Reshaping a nanobody against a Shinella DUF982 protein

The starting design is a 122-residue nanobody (VHH) that sits against a largely helical face of its target, a DUF982 domain-containing protein from Shinella.

Target sequence, possibly one domain of the protein: MPTTHWNRKLGILLPGALRPRFIEDIGNAMYVLAELWPVTYGKAYQRALAFCARALEGRGSAVRARLAFIAAAREARVQIVS

Starting nanobody: QVQLQESGGGLVQAGGSLRLSCAASGTISSSYGMGWYRQAPGKERELVASIRSDGSTNYADSVKGRFTISRDNAKNTVYLQMNSLKPEDTAVYYCAVLIYFPRLGLLAPDYWGQGTQVTVSS

Residues are numbered sequentially along each chain, not by an antibody scheme. All structures and outcomes here are model predictions, and experiments might show otherwise.

Most contacts come from the binder's CDR3 loop. Its F101, P102, R103 and L104 gather around target A34 and E35, while P109 rests on target L56 and E57. From the framework, W112 hydrogen-bonds to the backbone of target L56 and leans on E57, and E44 forms a salt bridge with target R54 and touches R59.

1. Problem: Relative to the starting design, is the P109G variant a tighter or a looser binder? Solution: Much looser, the model predicts. Binder P109, in CDR3, lies against target L56 and E57, and with glycine there the nanobody has no reliable placement. Proline offers a nonpolar ring and restricts the backbone. Glycine does neither, so the loop probably loses both contact and shape.

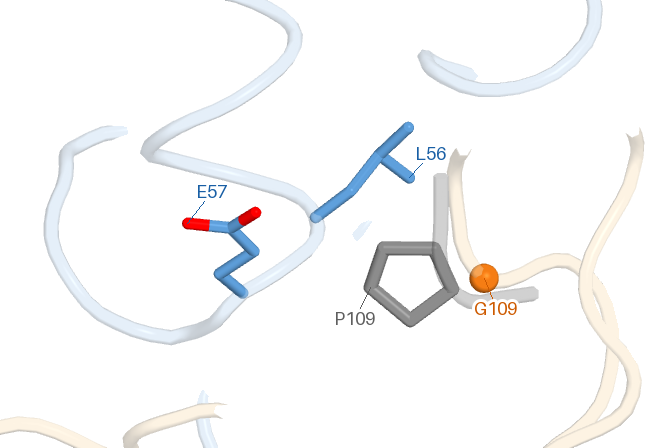
P109G beside target L56 and E57, with the old side chain in gray, the new one in orange and target residues in blue. Dashes in these pictures mark polar contacts in a single prediction; a bond that most other predictions lack is treated as absent in the text.

2. Problem: What consequence does P109E have for binding? Solution: Predicted binding becomes far weaker, and the arrangement of the complex is uncertain. Glutamate would put a negative charge near target E57, where proline makes an uncharged contact. Since neutral glycine also fares badly, the loss of the ring is the likelier common cause.

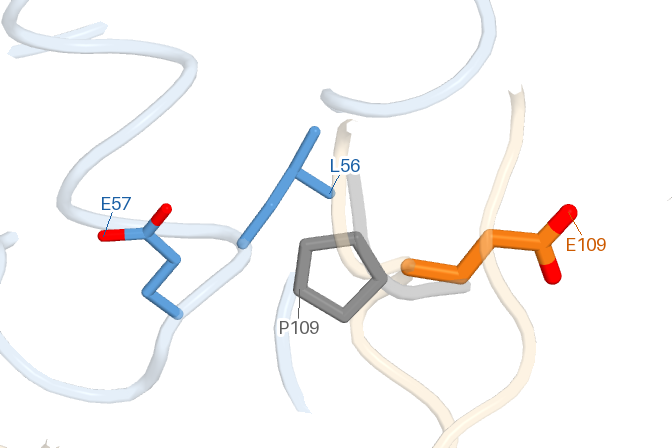
P109E laid onto the earlier design's pose, with target L56 and E57.

3. Problem: Does the P102Q variant bind more tightly than the starting design? Solution: No, it is predicted to bind much less tightly. Binder P102 touches only target E35, yet the glutamine variant finds no dependable pose. The proline may matter mainly for holding the CDR3 turn that presents its neighbors, F101 and R103.

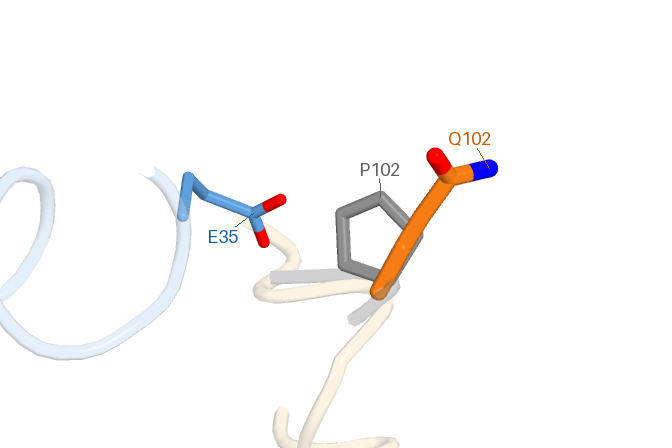
P102Q next to target E35.

4. Problem: How does L104G change binding? Solution: It sharply erodes predicted binding. The leucine, in CDR3, spans target A34, T40 and L49, a mostly nonpolar patch where two helices and a loop meet. Glycine has no side chain to cover that patch, which may be why the model can no longer place the binder with any assurance.

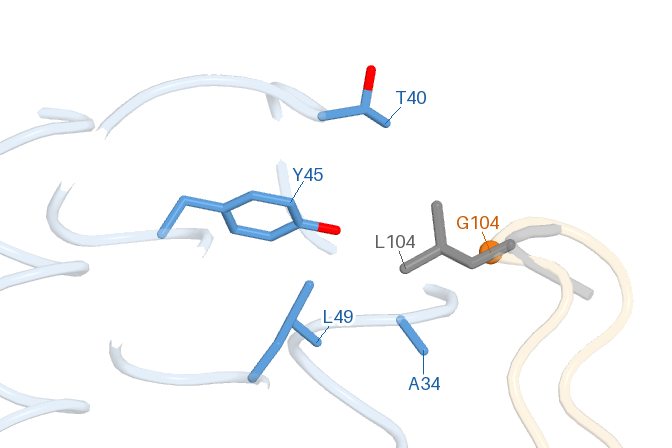
L104G among target A34, T40, Y45 and L49.

5. Problem: How does R103L look for binding? Solution: Poor; predicted binding deteriorates greatly, and no clear pose emerges. Binder R103 lies along target E35 and T40, hydrogen-bonds to E35 through its own backbone, and makes another hydrogen bond to the backbone of target W37. Leucine retains some bulk but lacks arginine's reach and side-chain hydrogen-bond donors, which this site appears to need.

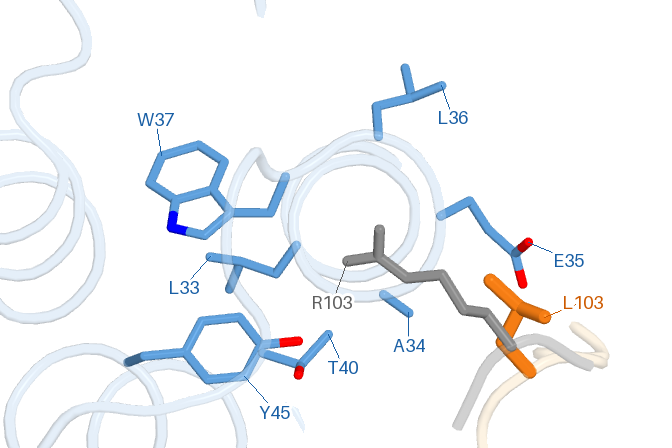
R103L near target E35, W37 and T40.

6. Problem: Is the R103D variant a tighter or a looser binder than the starting design? Solution: Far looser by prediction, with its position on the target unresolved. Aspartate is polar, but it is short and accepts hydrogen bonds, so it is unlikely to replace arginine's link to the target W37 backbone. Its negative charge near target E35 could be a further handicap.

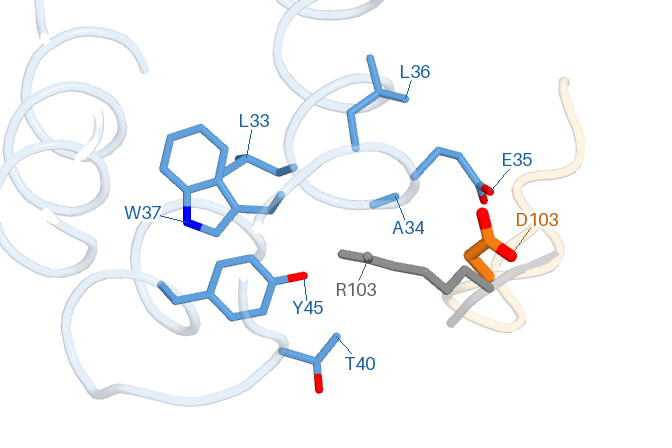
R103D laid onto the earlier design's pose, near target E35, W37 and T40.

7. Problem: What consequence do R103G and L106P together have for binding? Solution: Computed binding becomes much weaker, and the pose is unreliable. Glycine removes the side chain that reaches toward target W37 and T40. Proline replaces a CDR3 leucine that only grazes target M30 and L49, and might bend the loop. Losing R103 could be enough, given the earlier variants, so the effect of L106P is unknown.

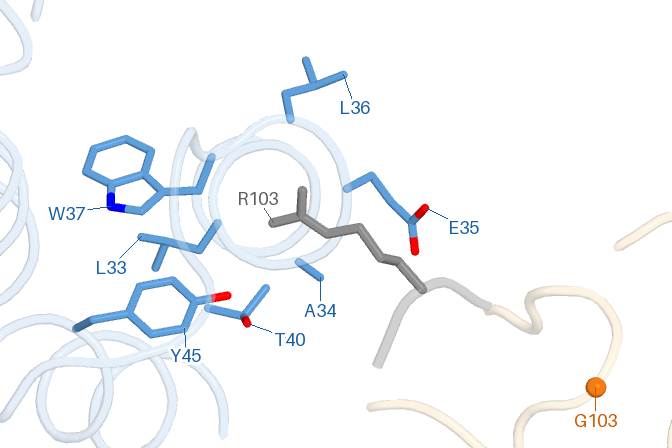
R103G laid onto the earlier design's pose, with target E35, W37 and T40.

8. Problem: Does the P102R variant bind more tightly than the starting design? Solution: No, far less tightly in the model. Arginine could in principle pair with target E35, which the proline touches, but no trustworthy complex appears. Together with P102Q, this suggests that proline's hold on the backbone is worth more here than a polar partner for E35.

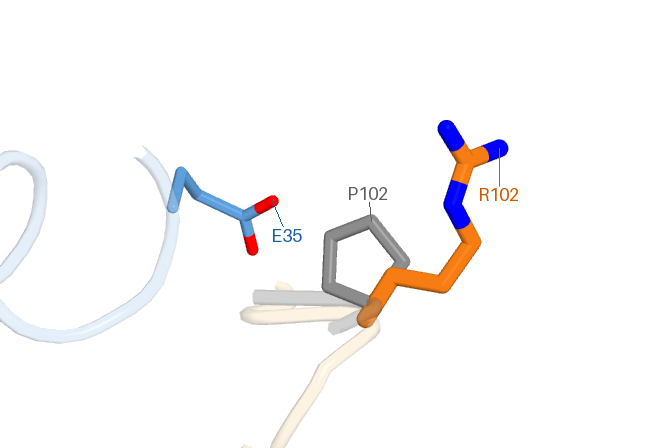
P102R beside target E35.

9. Problem: How does A108V change binding? Solution: It boosts predicted binding. Binder A108, in CDR3, only brushes target L56, whereas valine settles against it. The two extra methyl groups plausibly close a small gap next to this nonpolar side chain. The variant becomes the best design so far, and V108 is carried forward.

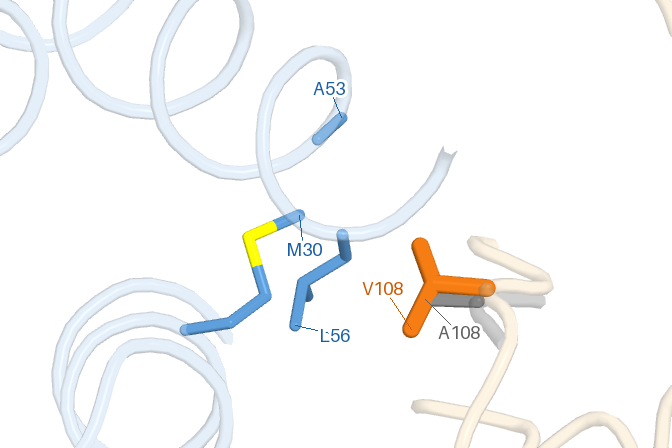
A108V with target M30, A53 and L56.

10. Problem: How do L106I and D110R, added to the A108V design, look for binding? Solution: Promising: predicted binding improves. Binder L106 makes only glancing contact with target M30 and L49, while isoleucine rests firmly on M30. Binder D110, also in CDR3, has no lasting contact, while arginine forms a salt bridge with target D25 and lies against G27. Binder P109 loses its contact with target L56. Closer nonpolar packing and a complementary charge could both help, and this variant cannot separate them. Both changes are kept.

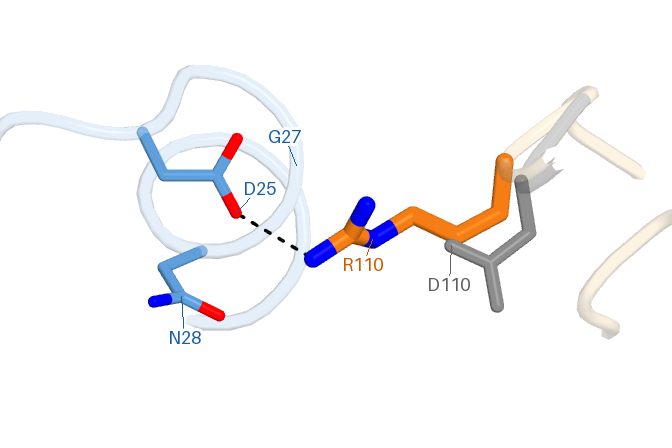
D110R facing target D25, G27 and N28.

11. Problem: Relative to the best design so far, is the F101Q variant a tighter or a looser binder? Solution: Much looser, by prediction. The CDR3 phenylalanine covers target M30, Y31, A34 and E35 along one helix. Glutamine is polar and flexible, and the model cannot settle on a binding mode for it. That stretch of helix seems to call for a broad, flat ring.

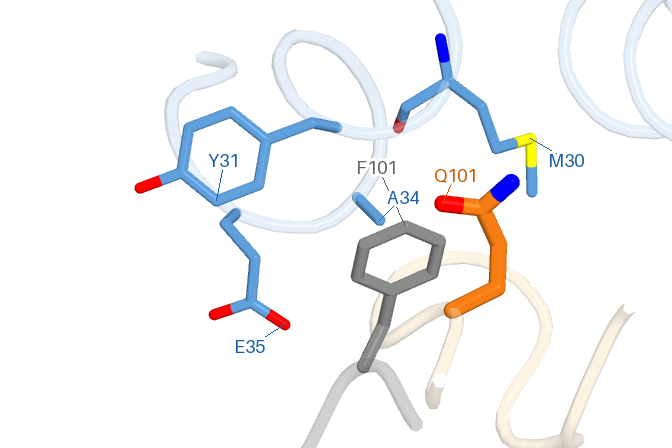
F101Q laid onto the earlier design's pose, against target M30, Y31, A34 and E35.

12. Problem: What consequence does R110T have for binding? Solution: Predicted binding becomes far weaker. Threonine still touches target G27, but the salt bridge with target D25 is gone. New contacts elsewhere, binder R45 on target P2 and binder W112 on target L56, do not make up for it. With I106 present in both designs, the comparison shows that R110 matters in its own right, probably through its charge and reach.

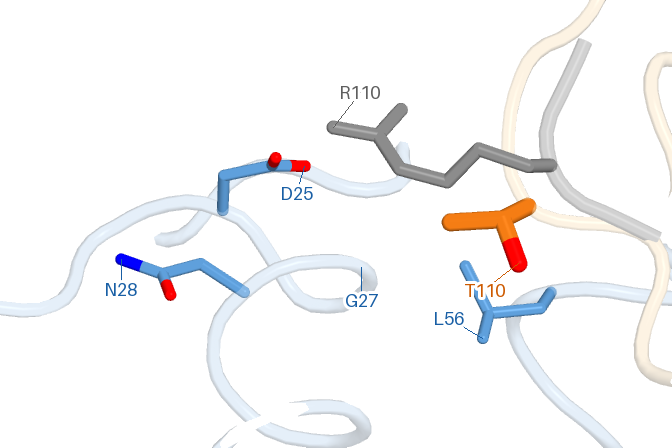
R110T with target D25, G27, N28 and L56.

13. Problem: Does the R103Y variant bind more tightly than the best design so far? Solution: No, it is expected to bind much less tightly, and its docking is uncertain. In the best design so far, R103 hydrogen-bonds to the backbones of target E35 and W37. Tyrosine has a donor, but a single hydroxyl on a rigid ring probably cannot match arginine's several donors on a flexible stem.

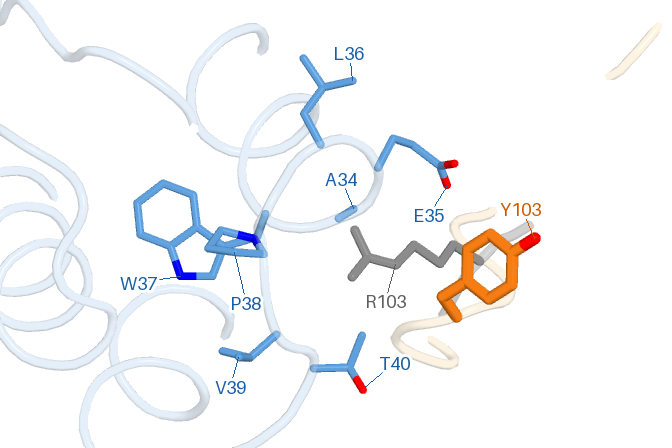
R103Y laid onto the earlier design's pose, near target E35, W37 and T40.

14. Problem: How do L104Y and P109Y together change binding? Solution: They severely erode predicted binding and leave no convincing pose. One tyrosine may be too bulky for leucine's place among target A34, T40 and L49. The other removes the proline that rests on target E57. Both positions have already proved sensitive, so either change or both could be responsible.

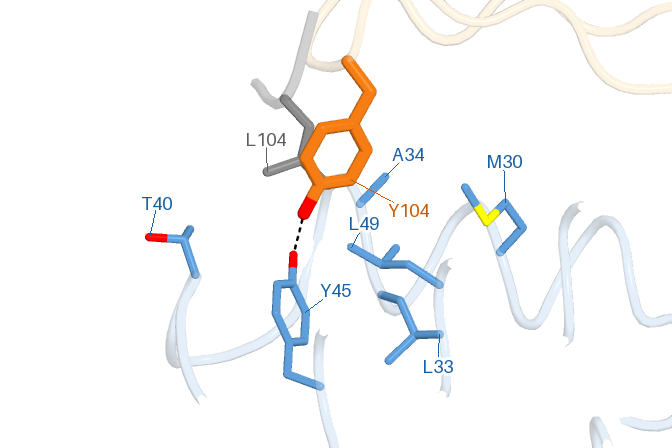
L104Y among target M30, A34, T40, Y45 and L49.

15. Problem: How does F101Y look for binding? Solution: Promising, with better predicted binding. Tyrosine covers the same target residues as phenylalanine: M30, Y31, A34 and E35. Keeping the ring evidently preserves the fit, but no new hydrogen bond appears, so the contacts do not explain the gain. Y101 joins the best design so far.

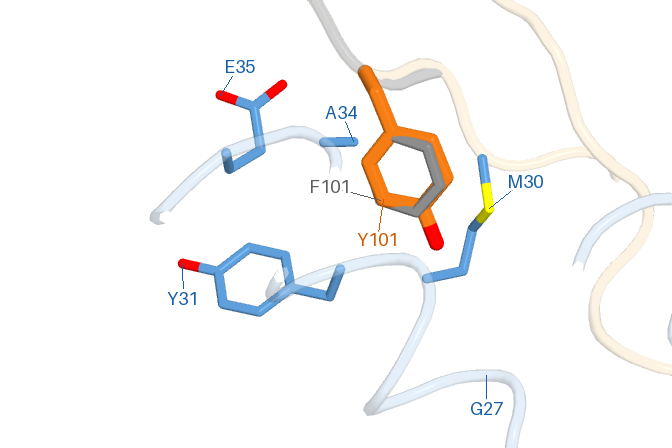
F101Y against target M30, Y31, A34 and E35.

16. Problem: Is the Y101S variant a tighter or a looser binder than the best design so far? Solution: Far looser in the prediction, with no well-defined complex. Serine keeps a hydroxyl but gives up the ring that spans target M30, Y31, A34 and E35. As with glutamine, polarity alone seems no substitute for an aromatic surface.

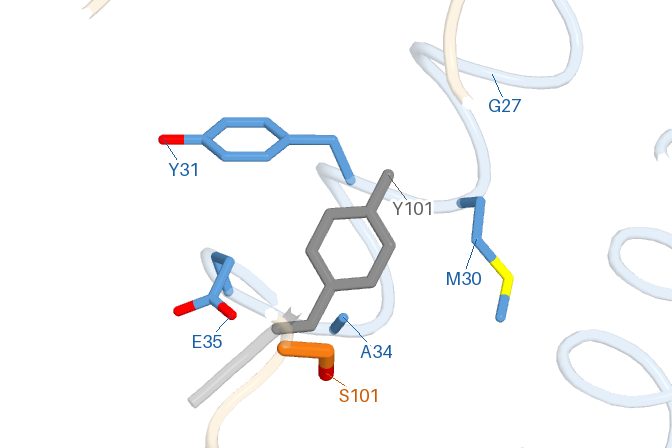
Y101S beside target M30, Y31, A34 and E35.

17. Problem: What consequence does R103F have for binding? Solution: Modelled binding becomes much weaker, and the binder's placement is in doubt. Phenylalanine has bulk to offer target E35 and T40, but its ring cannot supply the hydrogen bond to the target W37 backbone. Like leucine and tyrosine, it suggests that size alone does not satisfy this site.

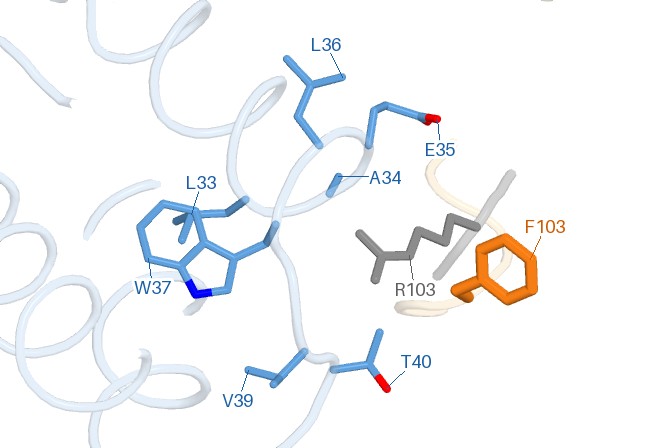
R103F near target E35, W37 and T40.

18. Problem: Does the variant with R103H and P109E bind more tightly than the best design so far? Solution: No, much less tightly by prediction, and no credible pose is found. Histidine is shorter than arginine and mostly uncharged, a likely mismatch for the site at target E35 and W37. Glutamate again displaces the proline beside target E57. P109E was damaging alone in the starting design, so histidine's share cannot be judged.

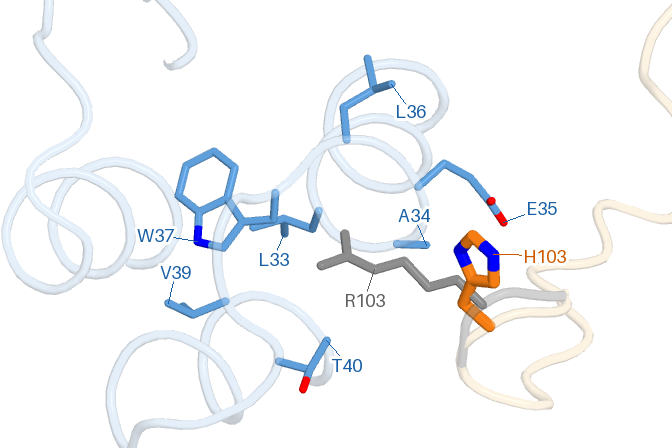
R103H near target E35, W37 and T40.

19. Problem: How does Y32D change binding? Solution: It boosts predicted binding. Binder position 32 lies in CDR1, and neither tyrosine nor aspartate there keeps a contact with the target, so the contacts give no explanation. An indirect effect on the binder's loops is possible but unproven. D32 is carried forward.

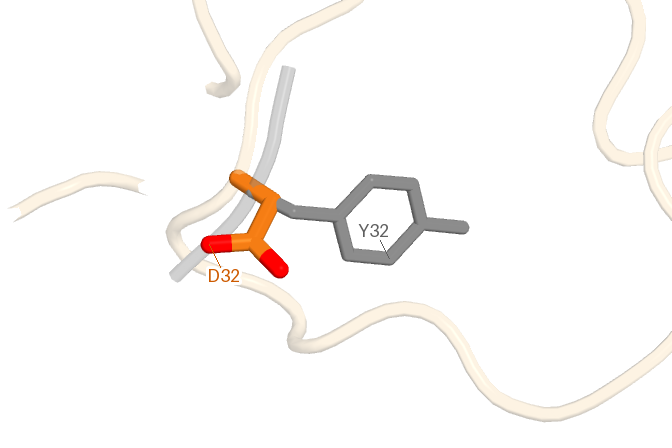
Y32D, with no target residue close enough to be drawn.

The best design overall carries Y32D, F101Y, L106I, A108V and D110R. It is predicted to bind far better than the starting design, and the model is confident about its interface.

Final nanobody: QVQLQESGGGLVQAGGSLRLSCAASGTISSSDGMGWYRQAPGKERELVASIRSDGSTNYADSVKGRFTISRDNAKNTVYLQMNSLKPEDTAVYYCAVLIYYPRLGILVPRYWGQGTQVTVSS

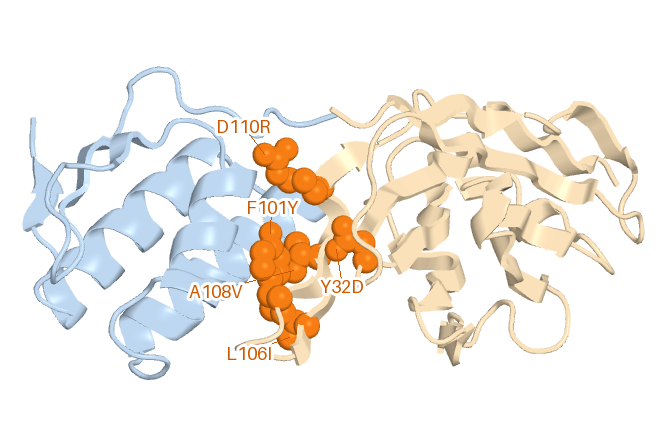
The whole final complex, with the target in pale blue, the binder in pale orange and the side chains that differ from the start as orange spheres.

For this target, the predictions favor an interface carried by CDR3. Binder position 101 needs an aromatic ring over target M30, Y31, A34 and E35, with tyrosine ahead of phenylalanine. Position 103 needs arginine, reaching to the target W37 backbone, and position 104 suits leucine on target A34, T40 and L49. Prolines at 102 and 109 probably hold the loop in shape. Valine at 108 adds nonpolar contact with target A53 and L56, and arginine at 110 pairs with target D25 and, in the final design, hydrogen-bonds to N28.

Around this core, framework W112 keeps its hydrogen bond to the target L56 backbone, while binder E44 and R45 touch target R59 and M1, although none of the three is varied. Aspartate at 32 is favored for unclear reasons, and isoleucine at 106 is never tested alone. The predictions argue against replacing either proline or either of the arginines at 103 and 110, removing the side chain at 104, or trading the ring at 101 for a smaller polar group.